A tryptophan in a helix of the target, a DUF7673 domain-containing protein from Burkholderiales, marked the site addressed by a 125-residue nanobody. Around it lay a tyrosine, an asparagine, a glutamine and several aliphatic and acidic side chains. All structures and outcomes described here were computed, and none was tested by experiment.

Target sequence: MATLTDKEIEALRRLIGHAKRDSGQSRRVADFLLAWWNAAQCGGFDFTSMWGCDEAIIEDMITVFAFIGRNNAYPDSLGFESDFVAIIHEWRPELEE

Starting nanobody: QVQLVESGGGSVQAGGSLRLSCAASGNTSSIKIMGWFRQGPGKEREGVASINTKLGTTYYTDSVKGRFTISQDNAKNTIYLQMNSLKPEDTAMYFCAGASRITPGEWLESYVDYWGRGTQVTVSS

Predicted structure:
Amino acid sequence: MATLTDKEIEALRRLIGHAKRDSGQSRRVADFLLAWWNAAQCGGFDFTSMWGCDEAIIEDMITVFAFIGRNNAYPDSLGFESDFVAIIHEWRPELEE
Amino acid sequence: QVQLVESGGGSVQAGGSLRLSCAASGNTSSIKIMGWFRQGPGKEREGVASINTKLGTTYYTDSVKGRFTISQDNAKNTIYLQMNSLKPEDTAMYFCAGASRITPGEWLESYVDYWGRGTQVTVSS
């Protein structure tokens, strides 16, 4: 059963918080999270996009990426459905049309 | 409200093919994802395949990849499931399903807003 550690939860919640804002870094974080959620519909993540993010954000991406690589779980089944709906509304509104 | 009606089920020998259809009626503009679930004897209902009705992007569960193809005819509000190289373990009640929002890269019952009544597929050895 895939579960997030407290460290992973905190990292993911910080990333979600960034993704809900409207800045250049916010877009890069949203791209990262949505590539996990559904790359086919939301697009993949260009790894060099990390170079445009603050170091703390990069470290949180690394933490969450390690979880993703070890576990076959999507955010909705981990309890983050409403957060990802909000991110989609902000950064992929065309998918809601 | 939305109604989903399946057809095309039946009995077939292993290695054979069937094509399922699901026609949607009513407020079909509310449907973002359509797809198929199946429930075999003594098993939980599992997602088989889905399609984003606007983008045409698809999902398949691993056990059917390369054998099943989901497609759509948007003019008729209809999706199809072409099932080739059928195996006895594909025997199940197949349900058409619709979701009113896009889903992650998986197809689970928790995403479904509309269900059809189901059509039986039986594959004999």
């Amino acid at each position: 059963m895939a579960t997030l550690t407290d460290k992973e939860i905190e990292a993911l919640r910080r990333l979600i918080g960034h993704a809900k804002r409207d800045s250049g870094q916010s877009r890069r974080v949203a791209d990262f999270l949505l590539a996990w959620w559904n790359a086919a519909q939301c697009g993949g993540f260009d790894f060099t996009s990390m170079w445009g993010c603050d170091e703390a954000i990069i470290e949180d991406m690394i933490t969450v990426f390690a979880f993703i690589g070890r576990n076959n779980a999507y955010p909705d089944s981990l309890g983050f459905e409403s957060d990802f709906v909000a991110i989609i509304h902000e950064w992929r509104p065309e998918l809601e049309e | 409200q939305v109604q989903l009606v399946e057809s095309g089920g039946g009995s077939v020998q292993a290695g054979g093919s069937l094509r399922l259809s699901c026609a949607a009626s009513g407020n079909t503009s509310s449907i973002k994802i359509m797809g198929w679930f199946r429930q075999g004897p003594g098993k939980e209902r599992e997602g088989v395949a889905s399609i984003n009705t606007k983008l045409g992007t698809t999902y398949y569960t691993d056990s059917v990849k390369g054998r099943f193809t989901i497609s759509q005819d948007n003019a008729k509000n209809t999706i199809y499931l072409q099932m080739n190289s059928l195996k006895p373990e594909d025997t199940a009640m197949y349900f058409c399903a619709g979701a009113s929002r896009i889903t992650p890269g998986e197809w689970l019952e928790s995403y479904v807003d509309y269900w059809g009544r189901g059509t039986q597929v039986t594959v004999s050895s």

Numbering is sequential along each chain, not by an antibody scheme. In the starting model, CDR3 residues 101–106 lay across target W37, N38 and Y74 and reached D76, E81, I88 and L95. CDR2 met target Q41 and the E94–E97 tail, which CDR1 also touched. Each round applied one or more swaps to the nanobody incumbent, the best design up to that point.

Round 1 tested I33E, and carrying it, the nanobody was probably a much weaker binder than the incumbent. I33, in CDR1, had only grazed target Q41, yet the variant could not be placed reliably on the target. So faint a contact did not explain the loss, although a new negative charge may have been unwelcome on this acidic surface.

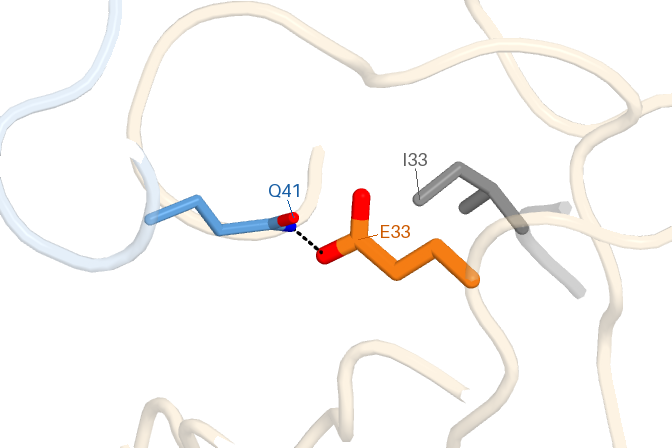
The I33E swap beside target Q41, with the old side chain gray, the new one orange and target residues blue, as in all close-ups. Here and below, any dashes link polar atoms that lie close in one sampled model; a bond that most other predictions lack is treated as absent in the text.

In round 2, predicted binding with R101Y worsened sharply. R101, in CDR3, had formed salt bridges with target D76 and E81 and rested against the latter. Tyrosine offered neither carboxylate a positive charge, a likely reason why no dependable complex emerged.

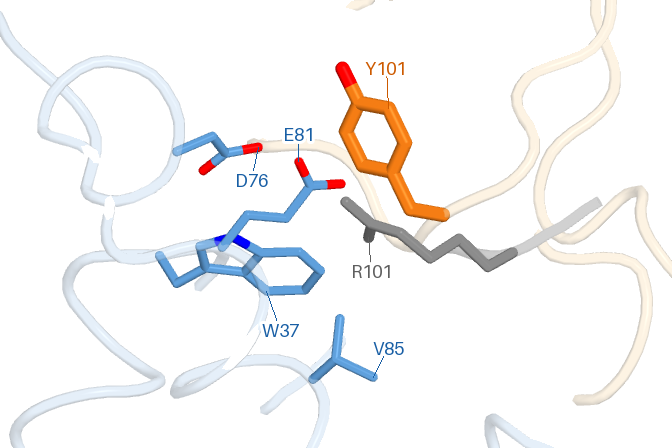
R101Y with target W37, D76, E81 and V85.

Against the target, the P104K variant of round 3 was predicted to perform far worse than the incumbent. P104 had nestled among target W37, Y74 and D76 while its backbone hydrogen-bonded to N38. A flexible lysine presumably replaced neither the ring's compact fit against the aromatics nor its restraint on CDR3, and the binding mode became uncertain.

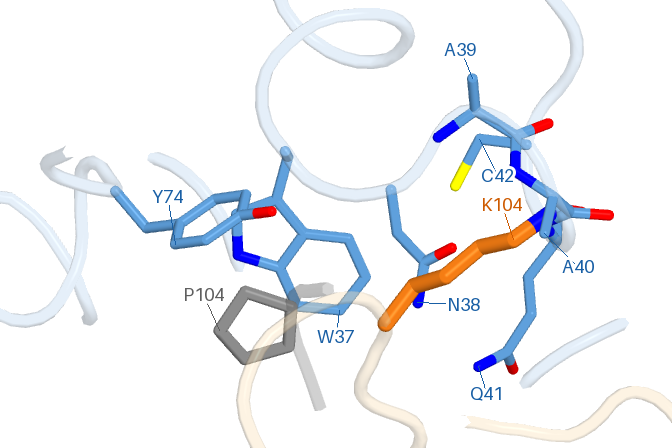
P104K, overlaid on the earlier design's pose, with target W37–C42 and Y74.

Carrying N52S/T53K/L55I/E106D in round 4, the nanobody was probably a stronger binder, and it became the incumbent. In CDR2, S52 gave up the asparagine's hydrogen bond to target Q41, I55 leaned on Q41 where leucine had met L95, and position 53 stayed clear of the target. In CDR3, D106 kept the glutamate's contact with target Y74. No single swap could be credited, but the lost hydrogen bond was evidently dispensable in this combination.

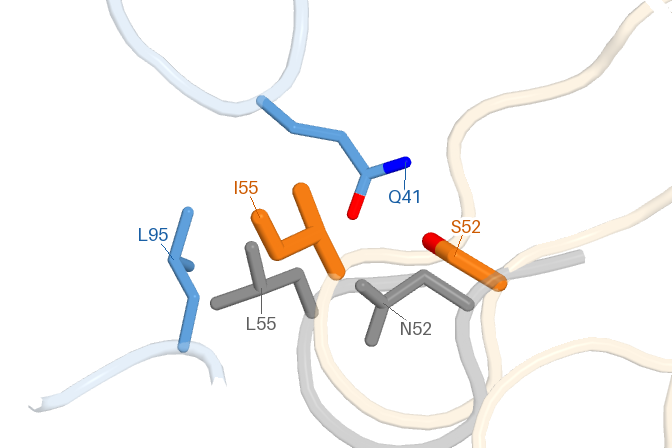
L55I and N52S with target Q41 and L95.

Round 5 combined I55L/T57P/G105K/Y111R, and computed binding fell steeply, leaving no credible arrangement of the chains. In the incumbent, I55, T57 and Y111 had rested on target Q41, A40 and D76, respectively. G105 had hydrogen-bonded through its backbone to Y74 and to the backbone of W37. Lysine might have crowded that close approach, or proline distorted CDR2, but the effects were inseparable.

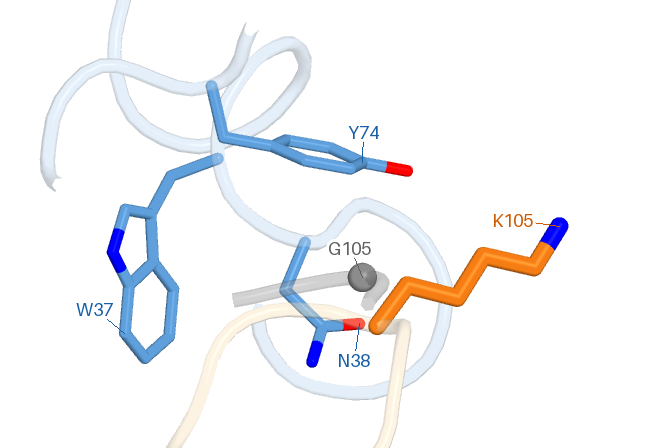
G105K with target W37, N38 and Y74.

The K32R/G105L/D106E/Y111F variant of round 6 was also predicted to perform far below the incumbent, and its placement was unresolved. Three swaps were conservative: at K32, which skimmed target L95–E97, at D106 against Y74, and at Y111 against D76. G105L was the largest chemical change, adding bulk where the two backbones met, and was thus the main suspect.

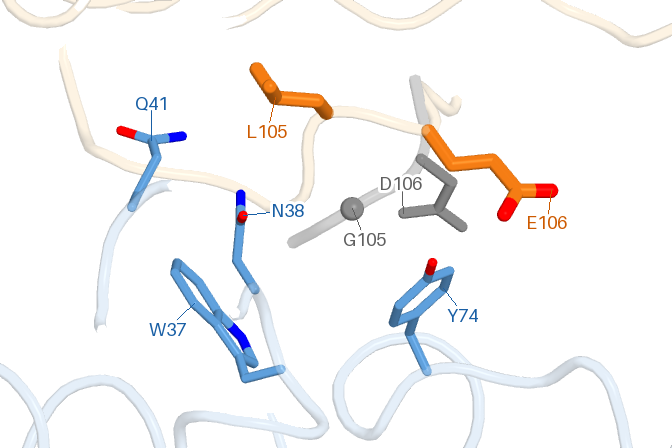
G105L and D106E, overlaid on the earlier pose, with target W37, N38, Q41 and Y74.

Carrying S52N/I55L/S100G in round 7, the nanobody probably bound about as well as the incumbent, which was retained. N52 recovered its hydrogen bond to target Q41, L55 lay against Q41 as isoleucine had, and position 100 made no lasting contact as serine or glycine. The restored bond brought no net gain, suggesting some latitude in how CDR2 met the glutamine.

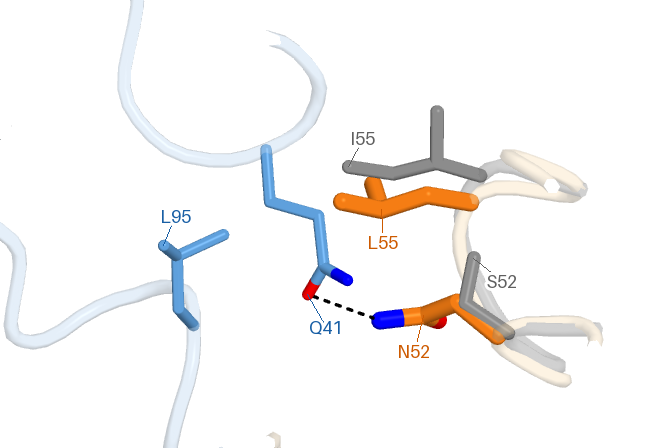
I55L and S52N with target Q41 and L95.

In round 8, modelled binding with Y111H deteriorated greatly. The CDR3 tyrosine had lain against target D76. Histidine can donate a hydrogen bond to a carboxylate, but here no trustworthy complex was obtained, perhaps because the smaller ring supported the loop less well in this background.

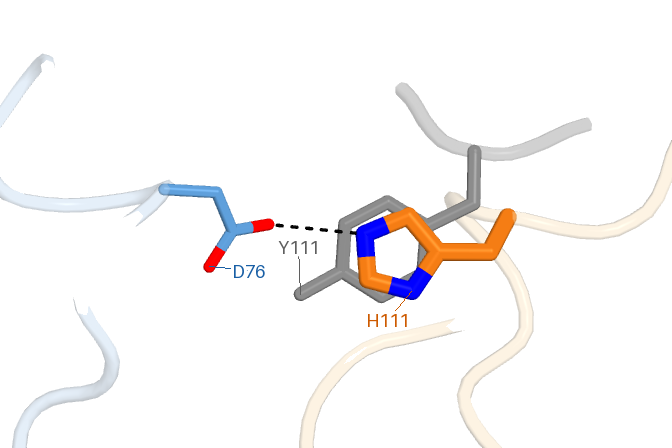
Y111H with target D76.

Round 9 isolated G105L, and the variant was expected to perform far worse than the incumbent. The glycine's backbone bonds to target W37 and Y74 gave way to an ill-defined complex. This swap alone was enough to account for round 6, probably because the position lacked room for a side chain or needed a conformation peculiar to glycine.

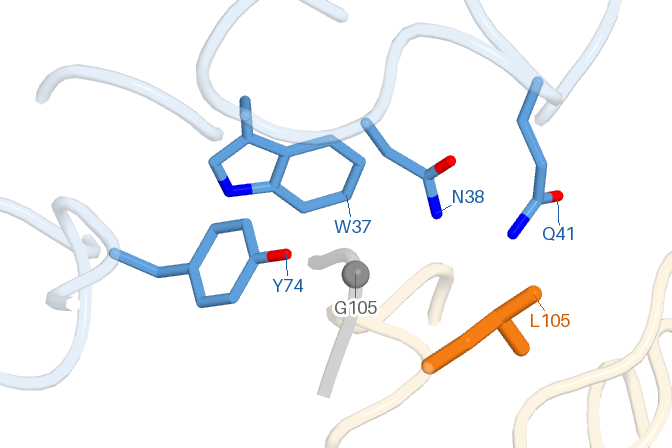
G105L, overlaid on the earlier pose, with target W37, N38, Q41 and Y74.

Carrying I33T/S100G/L108R in round 10, the nanobody was probably a stronger binder and replaced the incumbent. T33 lost the isoleucine's marginal contact with target Q41, and CDR3 positions 100 and 108 had no persistent target partner before or after. Direct contacts therefore did not explain the gain. Altered loop flexibility, or arginine's long-range attraction to the acidic surface, may have contributed.

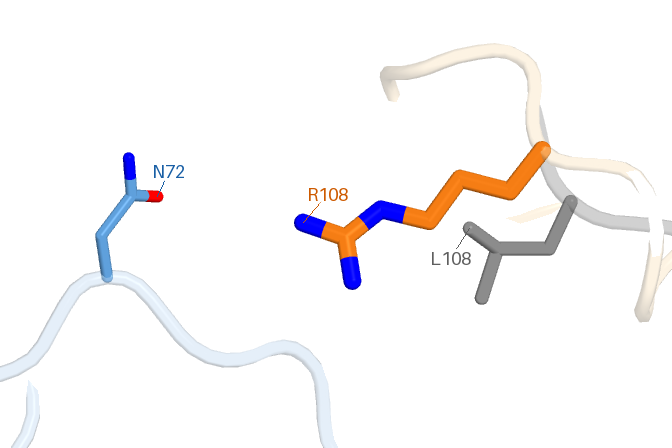
L108R with target N72.

In round 11, predicted binding with I102R/T103S/S110K dropped heavily, and the nanobody found no settled position. I102 had sat against target I88 and L95, T103 had bonded to N38 through its backbone, and S110 had no stable contact. Serine could in principle keep a backbone bond, so a charge placed on the aliphatic patch seemed the likeliest cause, though it was not tested alone.

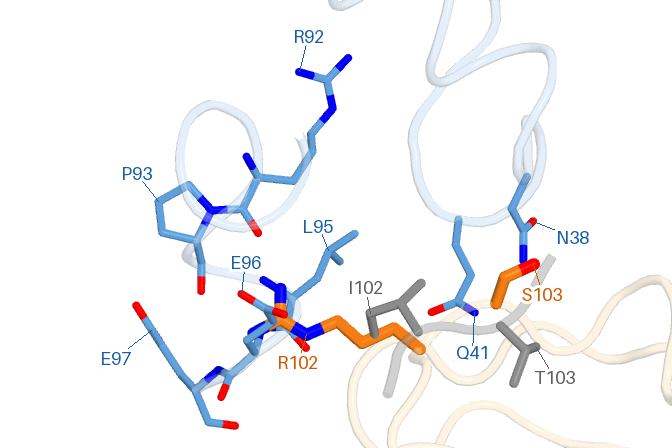
I102R and T103S, overlaid on the earlier pose, with target N38, Q41, R92, P93 and L95–E97.

Against the target, round 12's S52K/R101Y/D106E variant was computed to fare much worse, with no convincing binding mode. S52 had lightly touched target Q41, D106 had adjoined Y74, and R101 had paired with E81. Losing that salt bridge could have sufficed, as round 2 suggested, so little was learned about the other swaps.

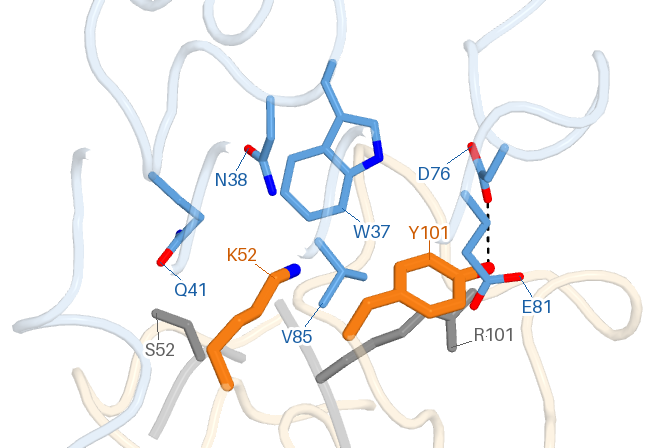
R101Y and S52K with target W37, N38, Q41, D76, E81 and V85.

Carrying T57S/G105F/D106K in round 13, the nanobody was probably a far weaker binder and could not be positioned with certainty. The swaps removed a methyl group from T57, which met target A40 and Q41, and reversed the charge next to Y74. They also put a phenyl ring on the residue bonded to the backbone of W37, which fitted the earlier intolerance of bulk at position 105.

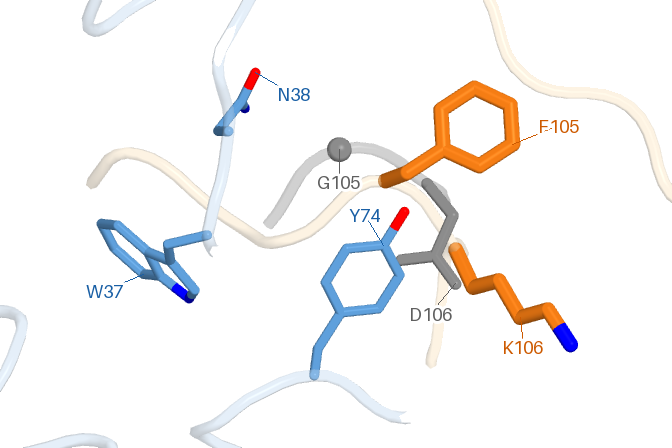
G105F and D106K with target W37, N38 and Y74.

In round 14, predicted binding with Y111F declined markedly. The complex was still defined: phenylalanine brushed target D76 just as tyrosine did in this incumbent, and nanobody K32 gained a hydrogen bond to the backbone of target E97. The contacts did not account for the decline, although a ring with no polar group may have been a poor neighbour for the aspartate.

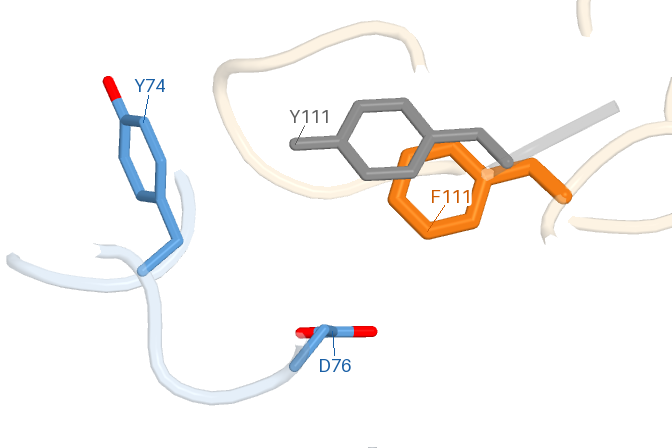
Y111F with target Y74 and D76.

The I102L/P104I/G105K variant of round 15 was predicted to perform far worse than the incumbent and yielded no reliable complex. Positions 102 and 104 stayed hydrophobic but changed shape where they had fitted against target I88 and L95, and W37, Y74 and D76, respectively. With the glycine bonded to W37 also replaced, any of the three swaps could have been responsible.

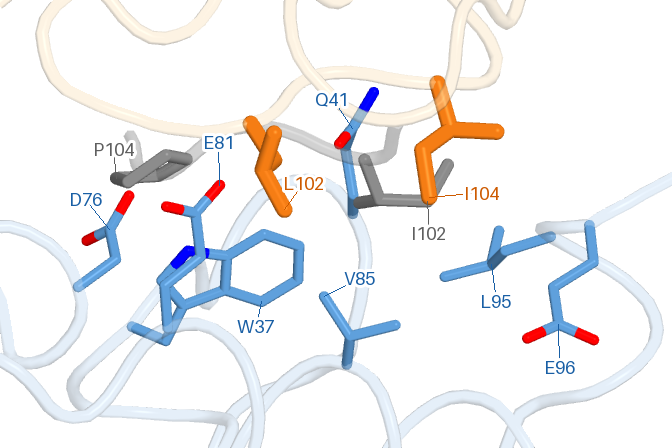
I102L and P104I with target W37, Q41, D76, E81, V85, L95 and E96.

Round 16 returned to Y111H, and carrying it, the nanobody was probably a stronger binder, becoming the incumbent. H111 hydrogen-bonded to target D76, which tyrosine had scarcely reached, and nanobody R108 gained a salt bridge to the same aspartate. The identical swap had been strongly unfavorable in round 8, before I33T/S100G/L108R. Its value thus depended on the background, plausibly because the smaller ring let R108 reach D76.

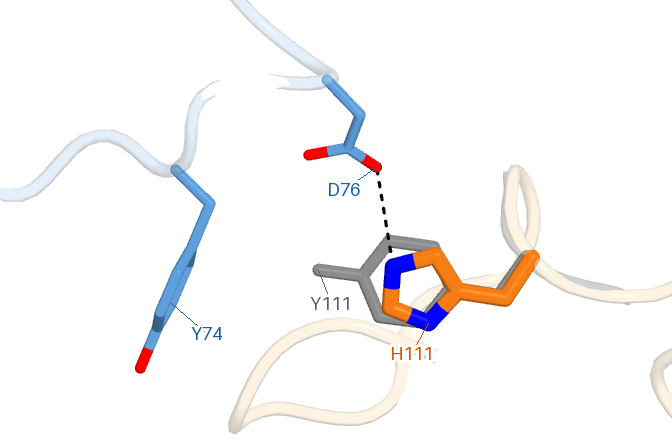
Y111H with target Y74 and D76.

In round 17, computed binding with G105E worsened severely. The glycine had kept its backbone bond to target W37, whereas the variant's placement was indeterminate. Acidic, basic, aliphatic and aromatic replacements had now all accompanied large losses, pointing to space or backbone geometry more than to charge.

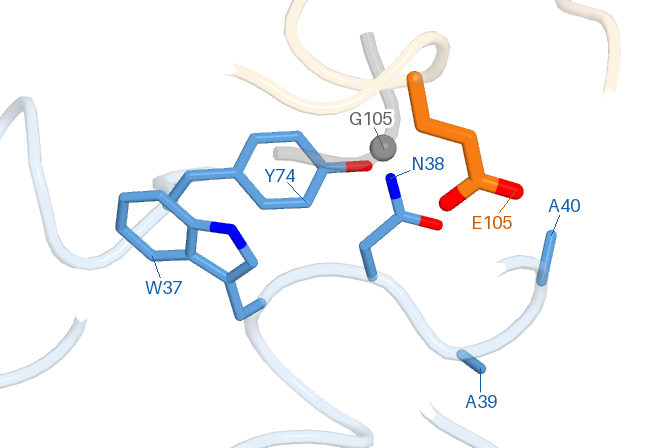
G105E, overlaid on the earlier pose, with target W37–A40 and Y74.

Against the target, the S110G variant of round 18 was expected to do far worse than the incumbent. Only a fleeting contact with target D76 disappeared, and nanobody S52 gained a hydrogen bond to Q41. These changes did not explain so large a loss, but glycine may have loosened the segment presenting R108 and H111.

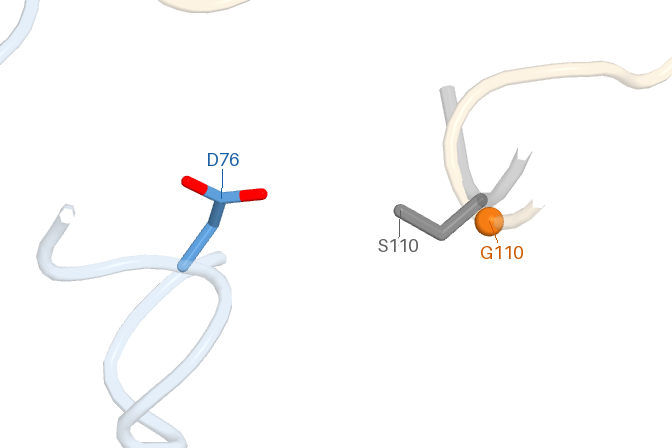
S110G with target D76.

Carrying I55L/R108L/H111Y/V112F in round 19, the nanobody was probably a much weaker binder. L55 preserved the contacts with target Q41 and L95, and position 112 remained off the interface. The salt bridge and hydrogen bond to target D76 were lost, however, as L108 only grazed S77 and Y111 merely rested on the aspartate. Backbone bonds from nanobody I102 and T103 to W37, and from P104 to N38, also vanished. New bonds from S52 to target Q41, Y59 to N38 and R101 to D76 apparently did not compensate.

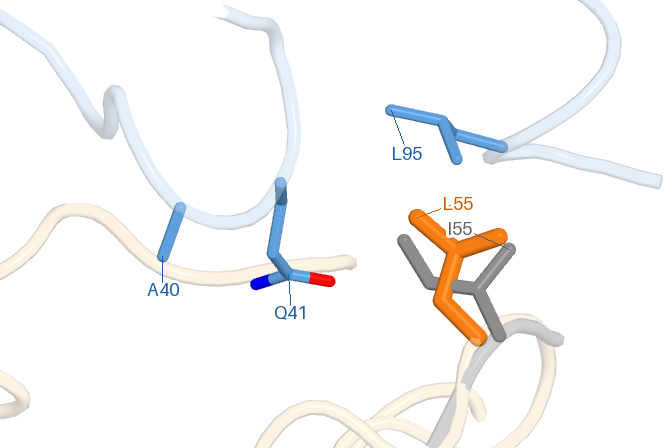
I55L with target A40, Q41 and L95.

The best design overall was that of round 16, carrying I33T/N52S/T53K/L55I/S100G/E106D/L108R/Y111H. Its interface was modelled with confidence, and it was predicted to bind far better than the starting nanobody.

Final nanobody: QVQLVESGGGSVQAGGSLRLSCAASGNTSSIKTMGWFRQGPGKEREGVASISKKIGTTYYTDSVKGRFTISQDNAKNTIYLQMNSLKPEDTAMYFCAGAGRITPGDWRESHVDYWGRGTQVTVSS

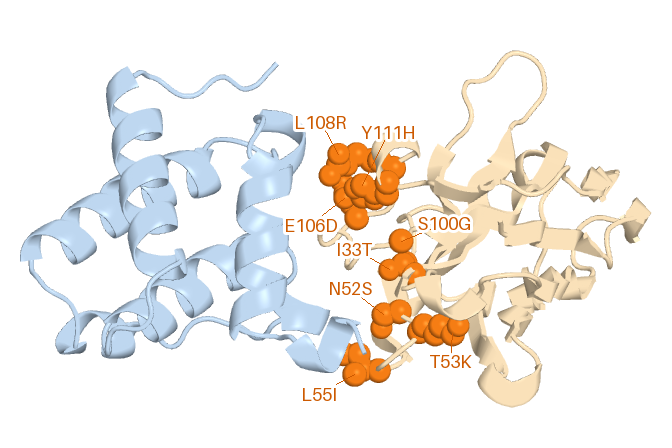
The final complex, with the target pale blue, the nanobody pale orange and side chains differing from the start as orange spheres.

The predictions favored a CDR3 whose residues 102–105 held their backbone against target W37 and N38. That meant glycine at 105, proline at 104 against W37 and Y74, and, on less direct evidence, isoleucine at 102 against I88 and L95. The target's acids were best met by arginine at 101 for E81, and by arginine at 108 together with histidine at 111 for D76, with serine kept at 110. The periphery appeared more forgiving, accepting serine or asparagine at 52 and isoleucine or leucine at 55 near Q41, and either acidic residue at 106 beside Y74. The models disfavored every side chain tried at 105, lysine at 104, tyrosine at 101, glutamate at 33, glycine at 110 and phenylalanine at 111, and they rewarded histidine at 111 only in the background that included R108.